User: The target is a HAD family hydrolase from Mycobacterium.

Target sequence: MRWDSIIFDFDGVVAVNSQAVAFDVLADAIANFGVTLSRHDMFERYLGWRGEQILDHVERAYGIHIERSVLDPVRAKIHRRLLRDVRKDPTLTALLRLRVQRFICSVNKTHFIENLLGALEIAEYFPRTTIFGEQTDCRFKPHPDIYLACLREHGLDPLRTCAVEDSVAGVRAARAAGLHVYGLVNGLPAHLRSDYAVQLVRAGADRVIDDFQEVAQ

Starting binder: MKSKKELFKLLLENDELFDAFFQAYALSAKEGKEEEAREVLDDALRRLGLDDGEYLKEFMEIIDEYLEENGNNVSQEDFFNWIRKRYG

The two are predicted to dock like this:
Amino acid sequence: MRWDSIIFDFDGVVAVNSQAVAFDVLADAIANFGVTLSRHDMFERYLGWRGEQILDHVERAYGIHIERSVLDPVRAKIHRRLLRDVRKDPTLTALLRLRVQRFICSVNKTHFIENLLGALEIAEYFPRTTIFGEQTDCRFKPHPDIYLACLREHGLDPLRTCAVEDSVAGVRAARAAGLHVYGLVNGLPAHLRSDYAVQLVRAGADRVIDDFQEVAQ
Amino acid sequence: MKSKKELFKLLLENDELFDAFFQAYALSAKEGKEEEAREVLDDALRRLGLDDGEYLKEFMEIIDEYLEENGNNVSQEDFFNWIRKRYG
């Protein structure tokens, strides 16, 4: 199948290890409040969640209070660690070299995305106008707002555009925007991939994939 | 004299140095707290074996530059992003 356009999620898709780094840092911050959450716990429960939503749930589940101001140093630390350690799947670069339009739709801040694209040495494939980060007038995933904004701004045909997502919320957002959706599992811990693939299909993923070469088919 | 890329790399590799650096900035933004700011940062540098005085001088100069351009801003995200643009 041939696509005119591909819209990538960023965390866990373009930046294959970014969710693991983010969860480790956030879990360490939560531990200061007496709640221990492993990397497994974070992936199983909170993949696709924003930090604020995770803290809301932790407060309710454990009966504690966590100031939201803790998220600023958490985000700064995640950014520092990712500038050092961010990785991409080797098959991504081959896909980026094909003649297709390429976009990013992410809940992350645009400047974080740009910095990490630089660290991944793929910034040339994503001019600023193709990056759709956090926006004040868009509801977060699973709402389709960010995908619809991208489609509208660039005049993309939803029937000729696919999305690549790694989270239930992200799959739901892309499906609600009318896009064909690949569920990518290569950023997940290996022991969670099978169960999470089922969740991505139930959320509306048209296909679950292990690498980006399957998108070019 | 230490290169800007060397200073940035130290901040990426050492979370406690970054935390002390931001704390020193926050103290420097307050009236009468400059000596305490230098002490916080110097202590972190000493624990890393970087106590030749040159690192402290270089990091304090970065703090002064940030204060001149951005004033008192409590965001670690903004602070780090500015440093990355200049030194990264």
């Amino acid at each position: 199948m041939r696509w005119d356009s591909i819209i990538f999620d960023f965390d866990g898709v373009v930046a294959v290890n970014s969710q693991a780094v983010a969860f480790d840092v956030l879990a360490d911050a939560i531990a200061n409040f007496g709640v221990t959450l492993s990397r497994h716990d974070m992936f199983e429960r909170y993949l696709g969640w924003r930090g604020e939503q995770i803290l809301d749930h932790v407060e309710r589940a454990y009966g504690i209070h966590i100031e939201r101001s803790v998220l600023d140093p958490v985000r700064a630390k995640i950014h520092r660690r990712l500038l050092r350690d961010v990785r991409k799947d080797p098959t991504l670069t081959a896909l980026l070299r094909l003649r297709v339009q390429r976009f990013i739709c992410s809940v992350n801040k645009t400047h974080f995305i740009e910095n990490l694209l630089g660290a991944l040495e793929i910034a040339e494939y994503f001019p600023r106008t193709t990056i759709f980060g956090e926006q004040t007038d868009c509801r977060f995933k699973p709402h389709p707002d960010i995908y619809l904004a991208c489609l509208r701004e660039h005049g993309l045909d939803p029937l000729r555009t696919c999305a690549v997502e790694d989270s239930v919320a992200g799959v739901r957002a892309a499906r609600a925007a009318g896009l064909h959706v690949y569920g990518l599992v290569n950023g997940l811990p290996a022991h969670l991939r099978s169960d999470y693939a089922v969740q991505l299909v139930r959320a509306g993923a048209d296909r679950v994939i292990d690498d980006f070469q399957e998108v070019a088919q | 004299m230490k290169s800007k890329k060397e200073l940035f790399k130290l901040l990426l590799e050492n979370d406690e140095l970054f935390d002390a650096f931001f704390q020193a900035y926050a103290l420097s933004a307050k009236e009468g707290k400059e000596e305490e700011a230098r002490e916080v940062l110097d202590d972190a540098l000493r624990r890393l074996g970087l106590d030749d005085g040159e690192y402290l001088k270089e990091f304090m100069e970065i703090i002064d530059e940030y204060l001149e351009e951005n004033g008192n801003n409590v965001s670690q995200e903004d602070f780090f992003n500015w440093i990355r643009k200049r030194y990264g």

Advisor: None of these binders has been made or assayed, so every structure and binding effect is a prediction.

User: What do D15R and E77R do in the first round?

Advisor: The predicted effect is strongly negative against the starting design, our reference. Binder Asp15 forms salt bridges with target Arg80 and Arg81, and binder Glu77 with target Lys109. With arginines there, the binder cannot be placed reliably, plausibly because repulsion replaces attraction.

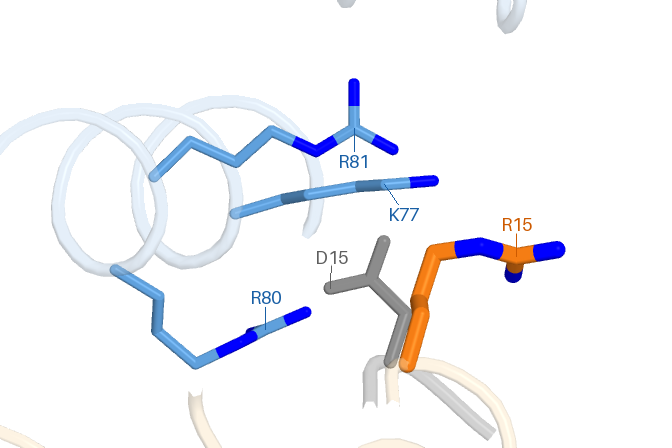
D15R overlaid on the reference pose, with the old side chain gray, the new one orange, and target Lys77, Arg80 and Arg81 blue. Dashes in these pictures mark polar contacts in a single prediction; some don't hold up in repeat predictions, and the text doesn't count them.

User: What about F80Y?

Advisor: It has a large negative predicted effect. Binder Phe80 rests against target His79, Arg80 and Leu83, whereas the tyrosine version has no dependable placement. The added hydroxyl may be hard to accommodate there.

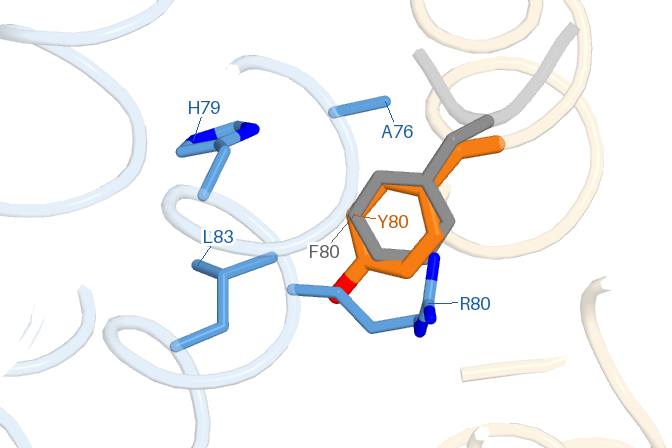
F80Y beside target Ala76, His79, Arg80 and Leu83.

User: And F18D with N81Q?

Advisor: The predicted effect is negative. Binder Asp18 keeps phenylalanine's contact with target Arg80 and adds salt bridges to it and Arg81. Binder Gln81 retains the hydrogen bond to target Asn115 and reaches His111. However, among other shifts, target Arg80 loses its packing with binder Leu12 and its salt bridge with binder Asp15, which may outweigh the gains.

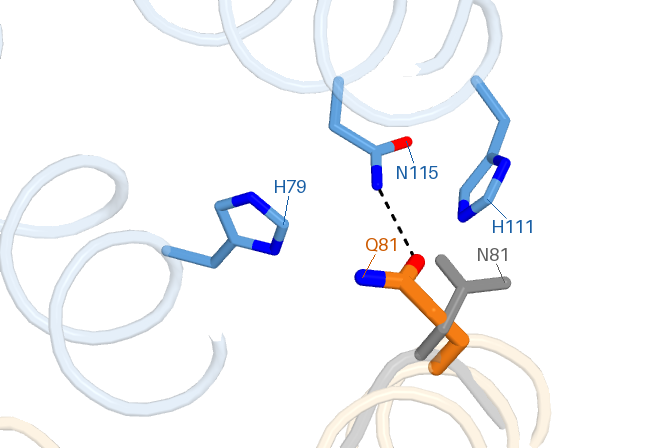
N81Q beside target His79, His111 and Asn115.

User: How do D19Y and Q76E fare?

Advisor: Their predicted effect is strongly negative. Binder Asp19 only grazes target Arg80, while binder Gln76 touches target Pro73 and makes a backbone hydrogen bond with Asp72. The variant's position is uncertain. Glutamate might repel that aspartate, but neither change is isolated.

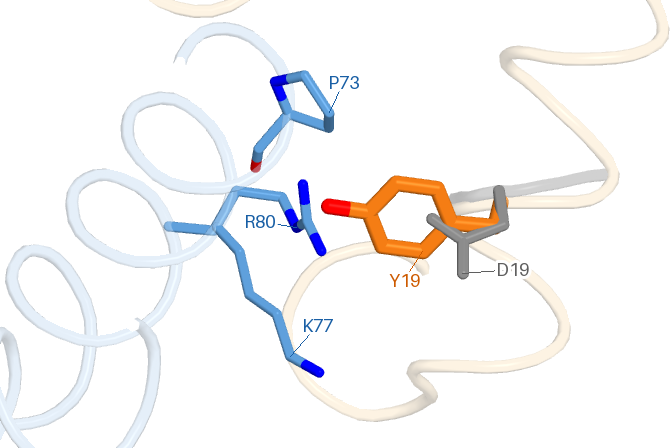
D19Y overlaid on the reference pose, near target Pro73, Lys77 and Arg80.

User: What happens with D15H and E77R?

Advisor: The prediction is a large negative effect, with no trustworthy complex. Both changes remove acids that pair with target Arg80, Arg81 or Lys109, so poorer charge matching is a likely cause.

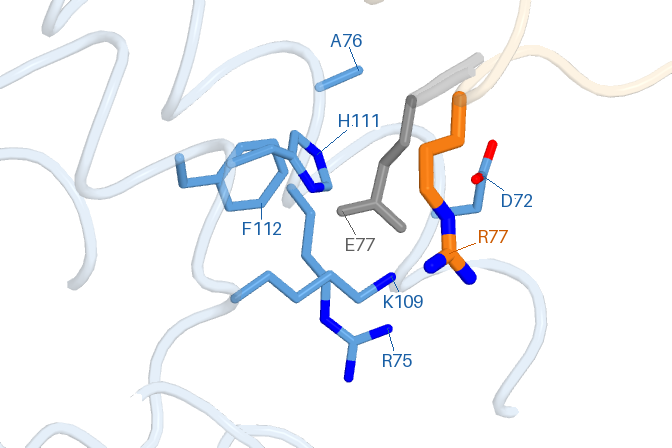
E77R overlaid on the reference pose, near target Asp72, Arg75 and Lys109.

User: What does Q76R do alone?

Advisor: Its predicted effect is sharply negative. Binder Gln76's contacts with target Asp72 and Pro73 give way to an uncertain arrangement. Arginine near an aspartate looks attractive, so these contacts do not explain the result.

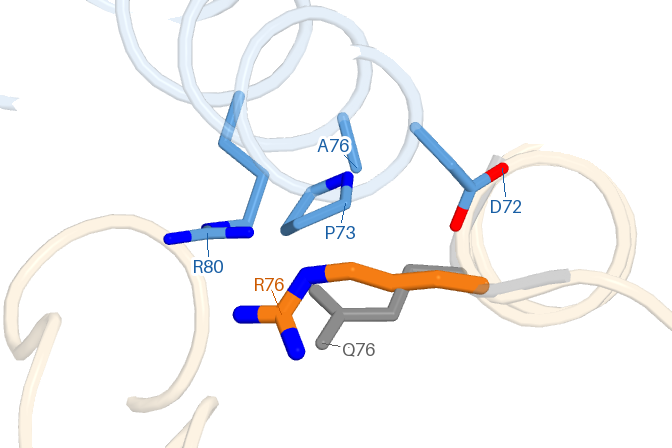
Q76R overlaid on the reference pose, near target Asp72, Pro73 and Arg80.

User: And F80L?

Advisor: The predicted effect is strongly negative, and no reliable binding mode emerges. Leucine remains hydrophobic but probably cannot cover target His79, Arg80 and Leu83 as the flat ring does. Together with F80Y, this suggests a close fit for phenylalanine.

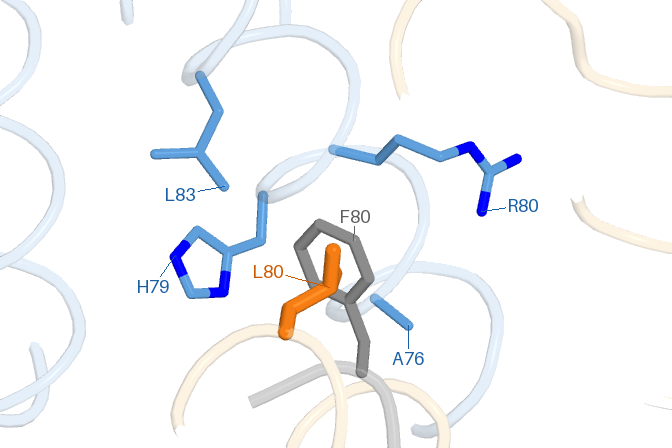
F80L beside target His79, Arg80 and Leu83.

User: How about L12F with D15N?

Advisor: This round has a large negative predicted effect. Binder Leu12 lies against target Arg80 and makes a backbone hydrogen bond with target Arg84, while binder Asp15 pairs with target Arg80 and Arg81. The variant has no convincing placement, perhaps through added bulk, lost charge or both.

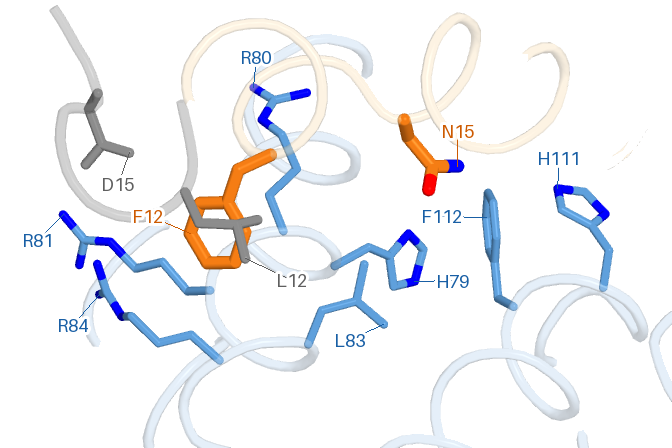
L12F and D15N beside target Arg80, Arg81, Leu83 and Arg84.

User: What about D19Q and F80E?

Advisor: A strongly negative effect is predicted, with the complex left uncertain. Binder Asp19 has little contact to lose, whereas replacing binder Phe80 puts a charge where a ring meets target Leu83. That seems the likelier cause, though the changes come together.

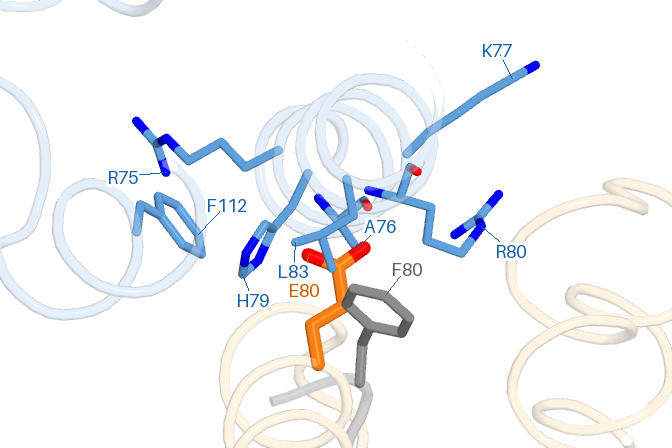
F80E overlaid on the reference pose, near target His79, Arg80 and Leu83.

User: And Q76M with R84P?

Advisor: The predicted effect is heavily negative. Binder Gln76 contacts target Asp72 and Pro73, and binder Arg84 touches target Leu83 and hydrogen-bonds to Asn115. The new contacts cannot be assigned reliably. Proline may distort the helix carrying both positions, although methionine could also contribute.

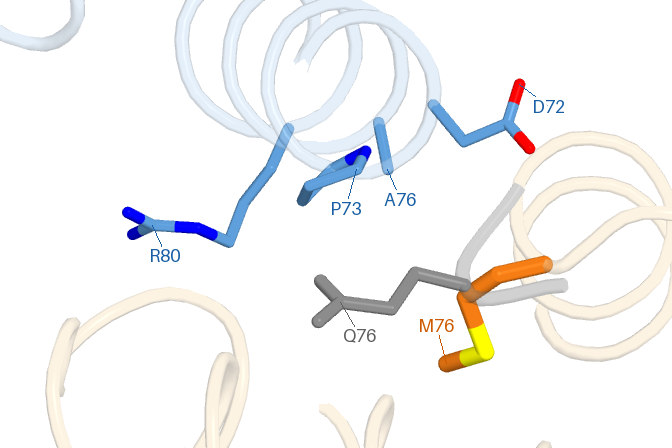
Q76M beside target Asp72, Pro73 and Ala76.

User: What does L12D do?

Advisor: Its predicted effect is strongly negative, so the starting design remains the reference. Binder Leu12 offers target Arg80 a nonpolar surface, and with aspartate the binder finds no clear position. An opposite charge apparently cannot replace that packing.

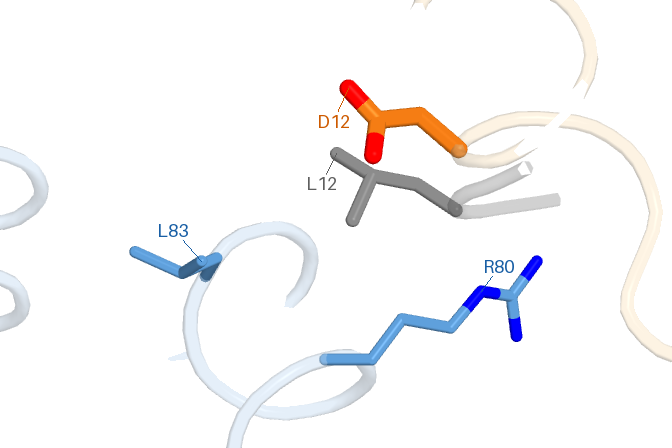
L12D beside target Arg80 and Leu83.

User: How do N81I and R84A fare?

Advisor: The predicted effect is strongly positive, and this becomes the reference. Where binder Asn81 hydrogen-bonds to target Asn115, Ile81 nestles among target His79, Lys109, His111 and Phe112, with a backbone hydrogen bond to Asn115. Binder Ala84 gives up arginine's hydrogen bond and only brushes the target.

Elsewhere, binder Leu11 and Leu12 gain backbone hydrogen bonds with target Arg80, binder Phe18 reaches target Ala76, and binder Asp15 loses its bridge to target Arg81. Isoleucine plausibly suits the partly aromatic patch, but neither change can take sole credit.

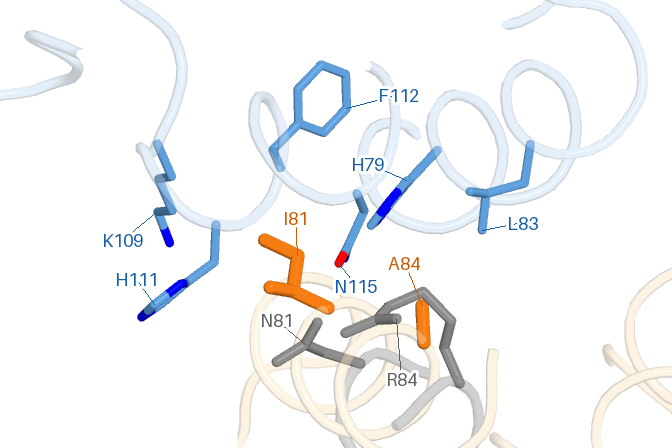
N81I and R84A beside target His79, Leu83, Lys109, His111, Phe112 and Asn115.

User: What about K85H on that reference?

Advisor: A positive effect is predicted, and the change carries forward. Binder Lys85 touches and hydrogen-bonds to target His111. Histidine keeps both interactions, adds a hydrogen bond to target Glu114, and meets target Asn115 through packing and a backbone hydrogen bond. Its compact polar ring may fit this surface better than a flexible chain.

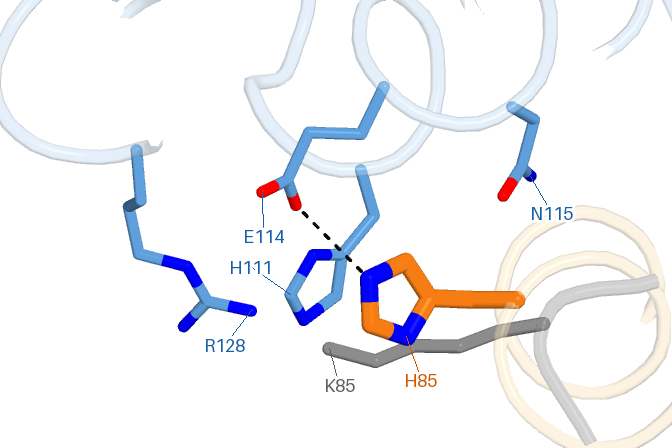
K85H beside target His111, Glu114 and Asn115.

User: And D15E with Q76F?

Advisor: Their predicted effect is positive, so both join the reference. Binder Glu15 leans against target Arg80 without aspartate's salt bridge. Binder Phe76 preserves the backbone hydrogen bond with target Asp72 and the contact with Pro73, and now also lies against Asp72. The ring's broader surface may help, but its share is not isolated.

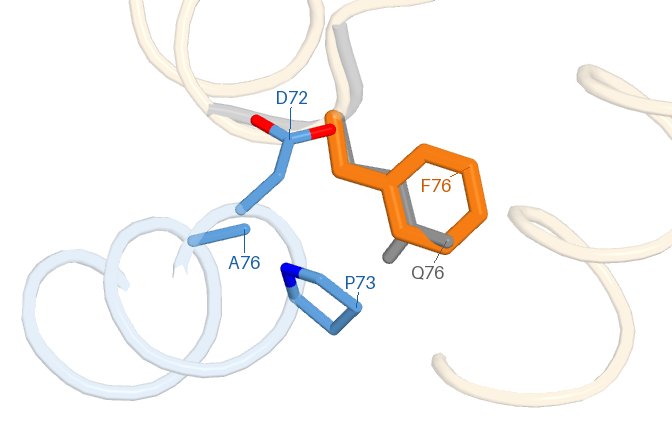
Q76F beside target Asp72, Pro73 and Ala76.

User: What does K57E do?

Advisor: The predicted effect is about neutral, and the reference keeps lysine. Neither residue at binder position 57 makes lasting contact with the target, which probably explains why reversing the charge matters little.

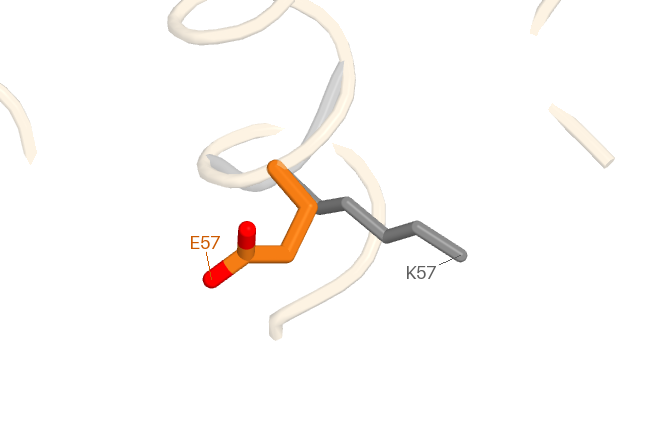
K57E, with no target residue close enough to draw.

User: What about F18D alone?

Advisor: It has a large negative predicted effect, and the reference stands. Binder Phe18 spans target Ala76, Lys77 and Arg80, while aspartate contacts only Arg80, albeit with a salt bridge. Binder Glu15 and Phe22 gain contacts, but binder Leu11 and Leu12 lose their backbone hydrogen bonds with target Arg80, and binder Asp78 its bridge to target Lys109. As in the earlier F18D round, new charge pairs seem a poor trade for the ring.

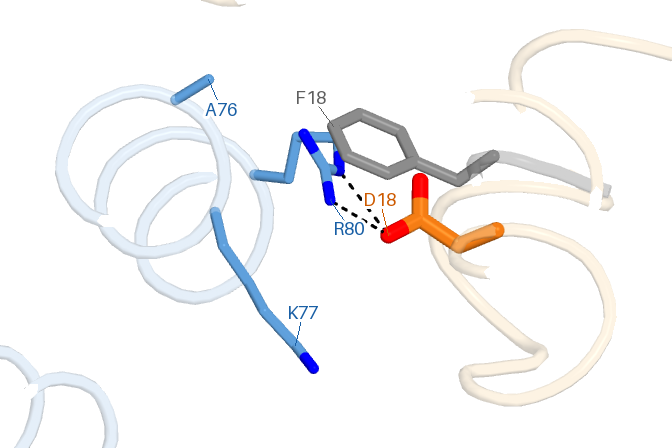
F18D beside target Ala76, Lys77 and Arg80.

User: Which design is best overall, and what does this target want?

Advisor: The best carries D15E, Q76F, N81I, R84A and K85H. Their combined predicted effect is strongly positive against the start, and the interface is modelled with confidence.

Final binder: MKSKKELFKLLLENEELFDAFFQAYALSAKEGKEEEAREVLDDALRRLGLDDGEYLKEFMEIIDEYLEENGNNVSFEDFFIWIAHRYG

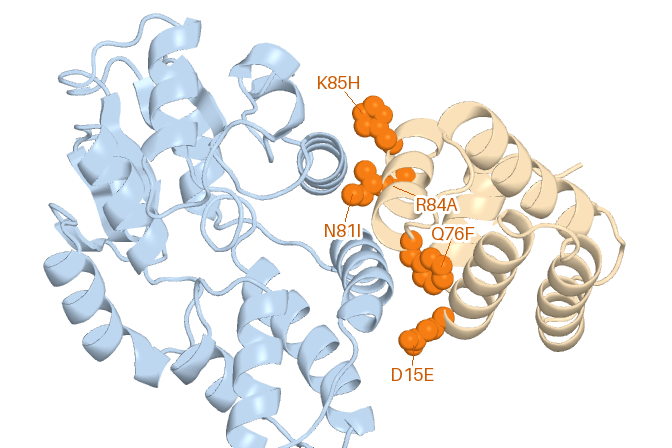
The final complex, with the target pale blue, the binder pale orange and the changed side chains as orange spheres.

The predictions favor nonpolar packing along the target helix around Arg80, despite its many charges. On the binder, that means leucine at 12 and phenylalanine at 18 and 80. They also favor isoleucine at 81 against target His111 and Phe112, paired with a small residue at 84, and phenylalanine at 76, paired with glutamate at 15. Histidine at binder position 85 supplies hydrogen bonds around target Glu114, while acids at binder positions 19, 77 and 78 meet target Lys77 and Lys109.

The predictions disfavor aspartate at binder positions 12 and 18, arginine at 76, and even conservative replacements of binder Phe80. Removing the binder's negative charge at 15 or 77 and placing proline at 84 also look unfavorable, though that evidence comes only from paired changes.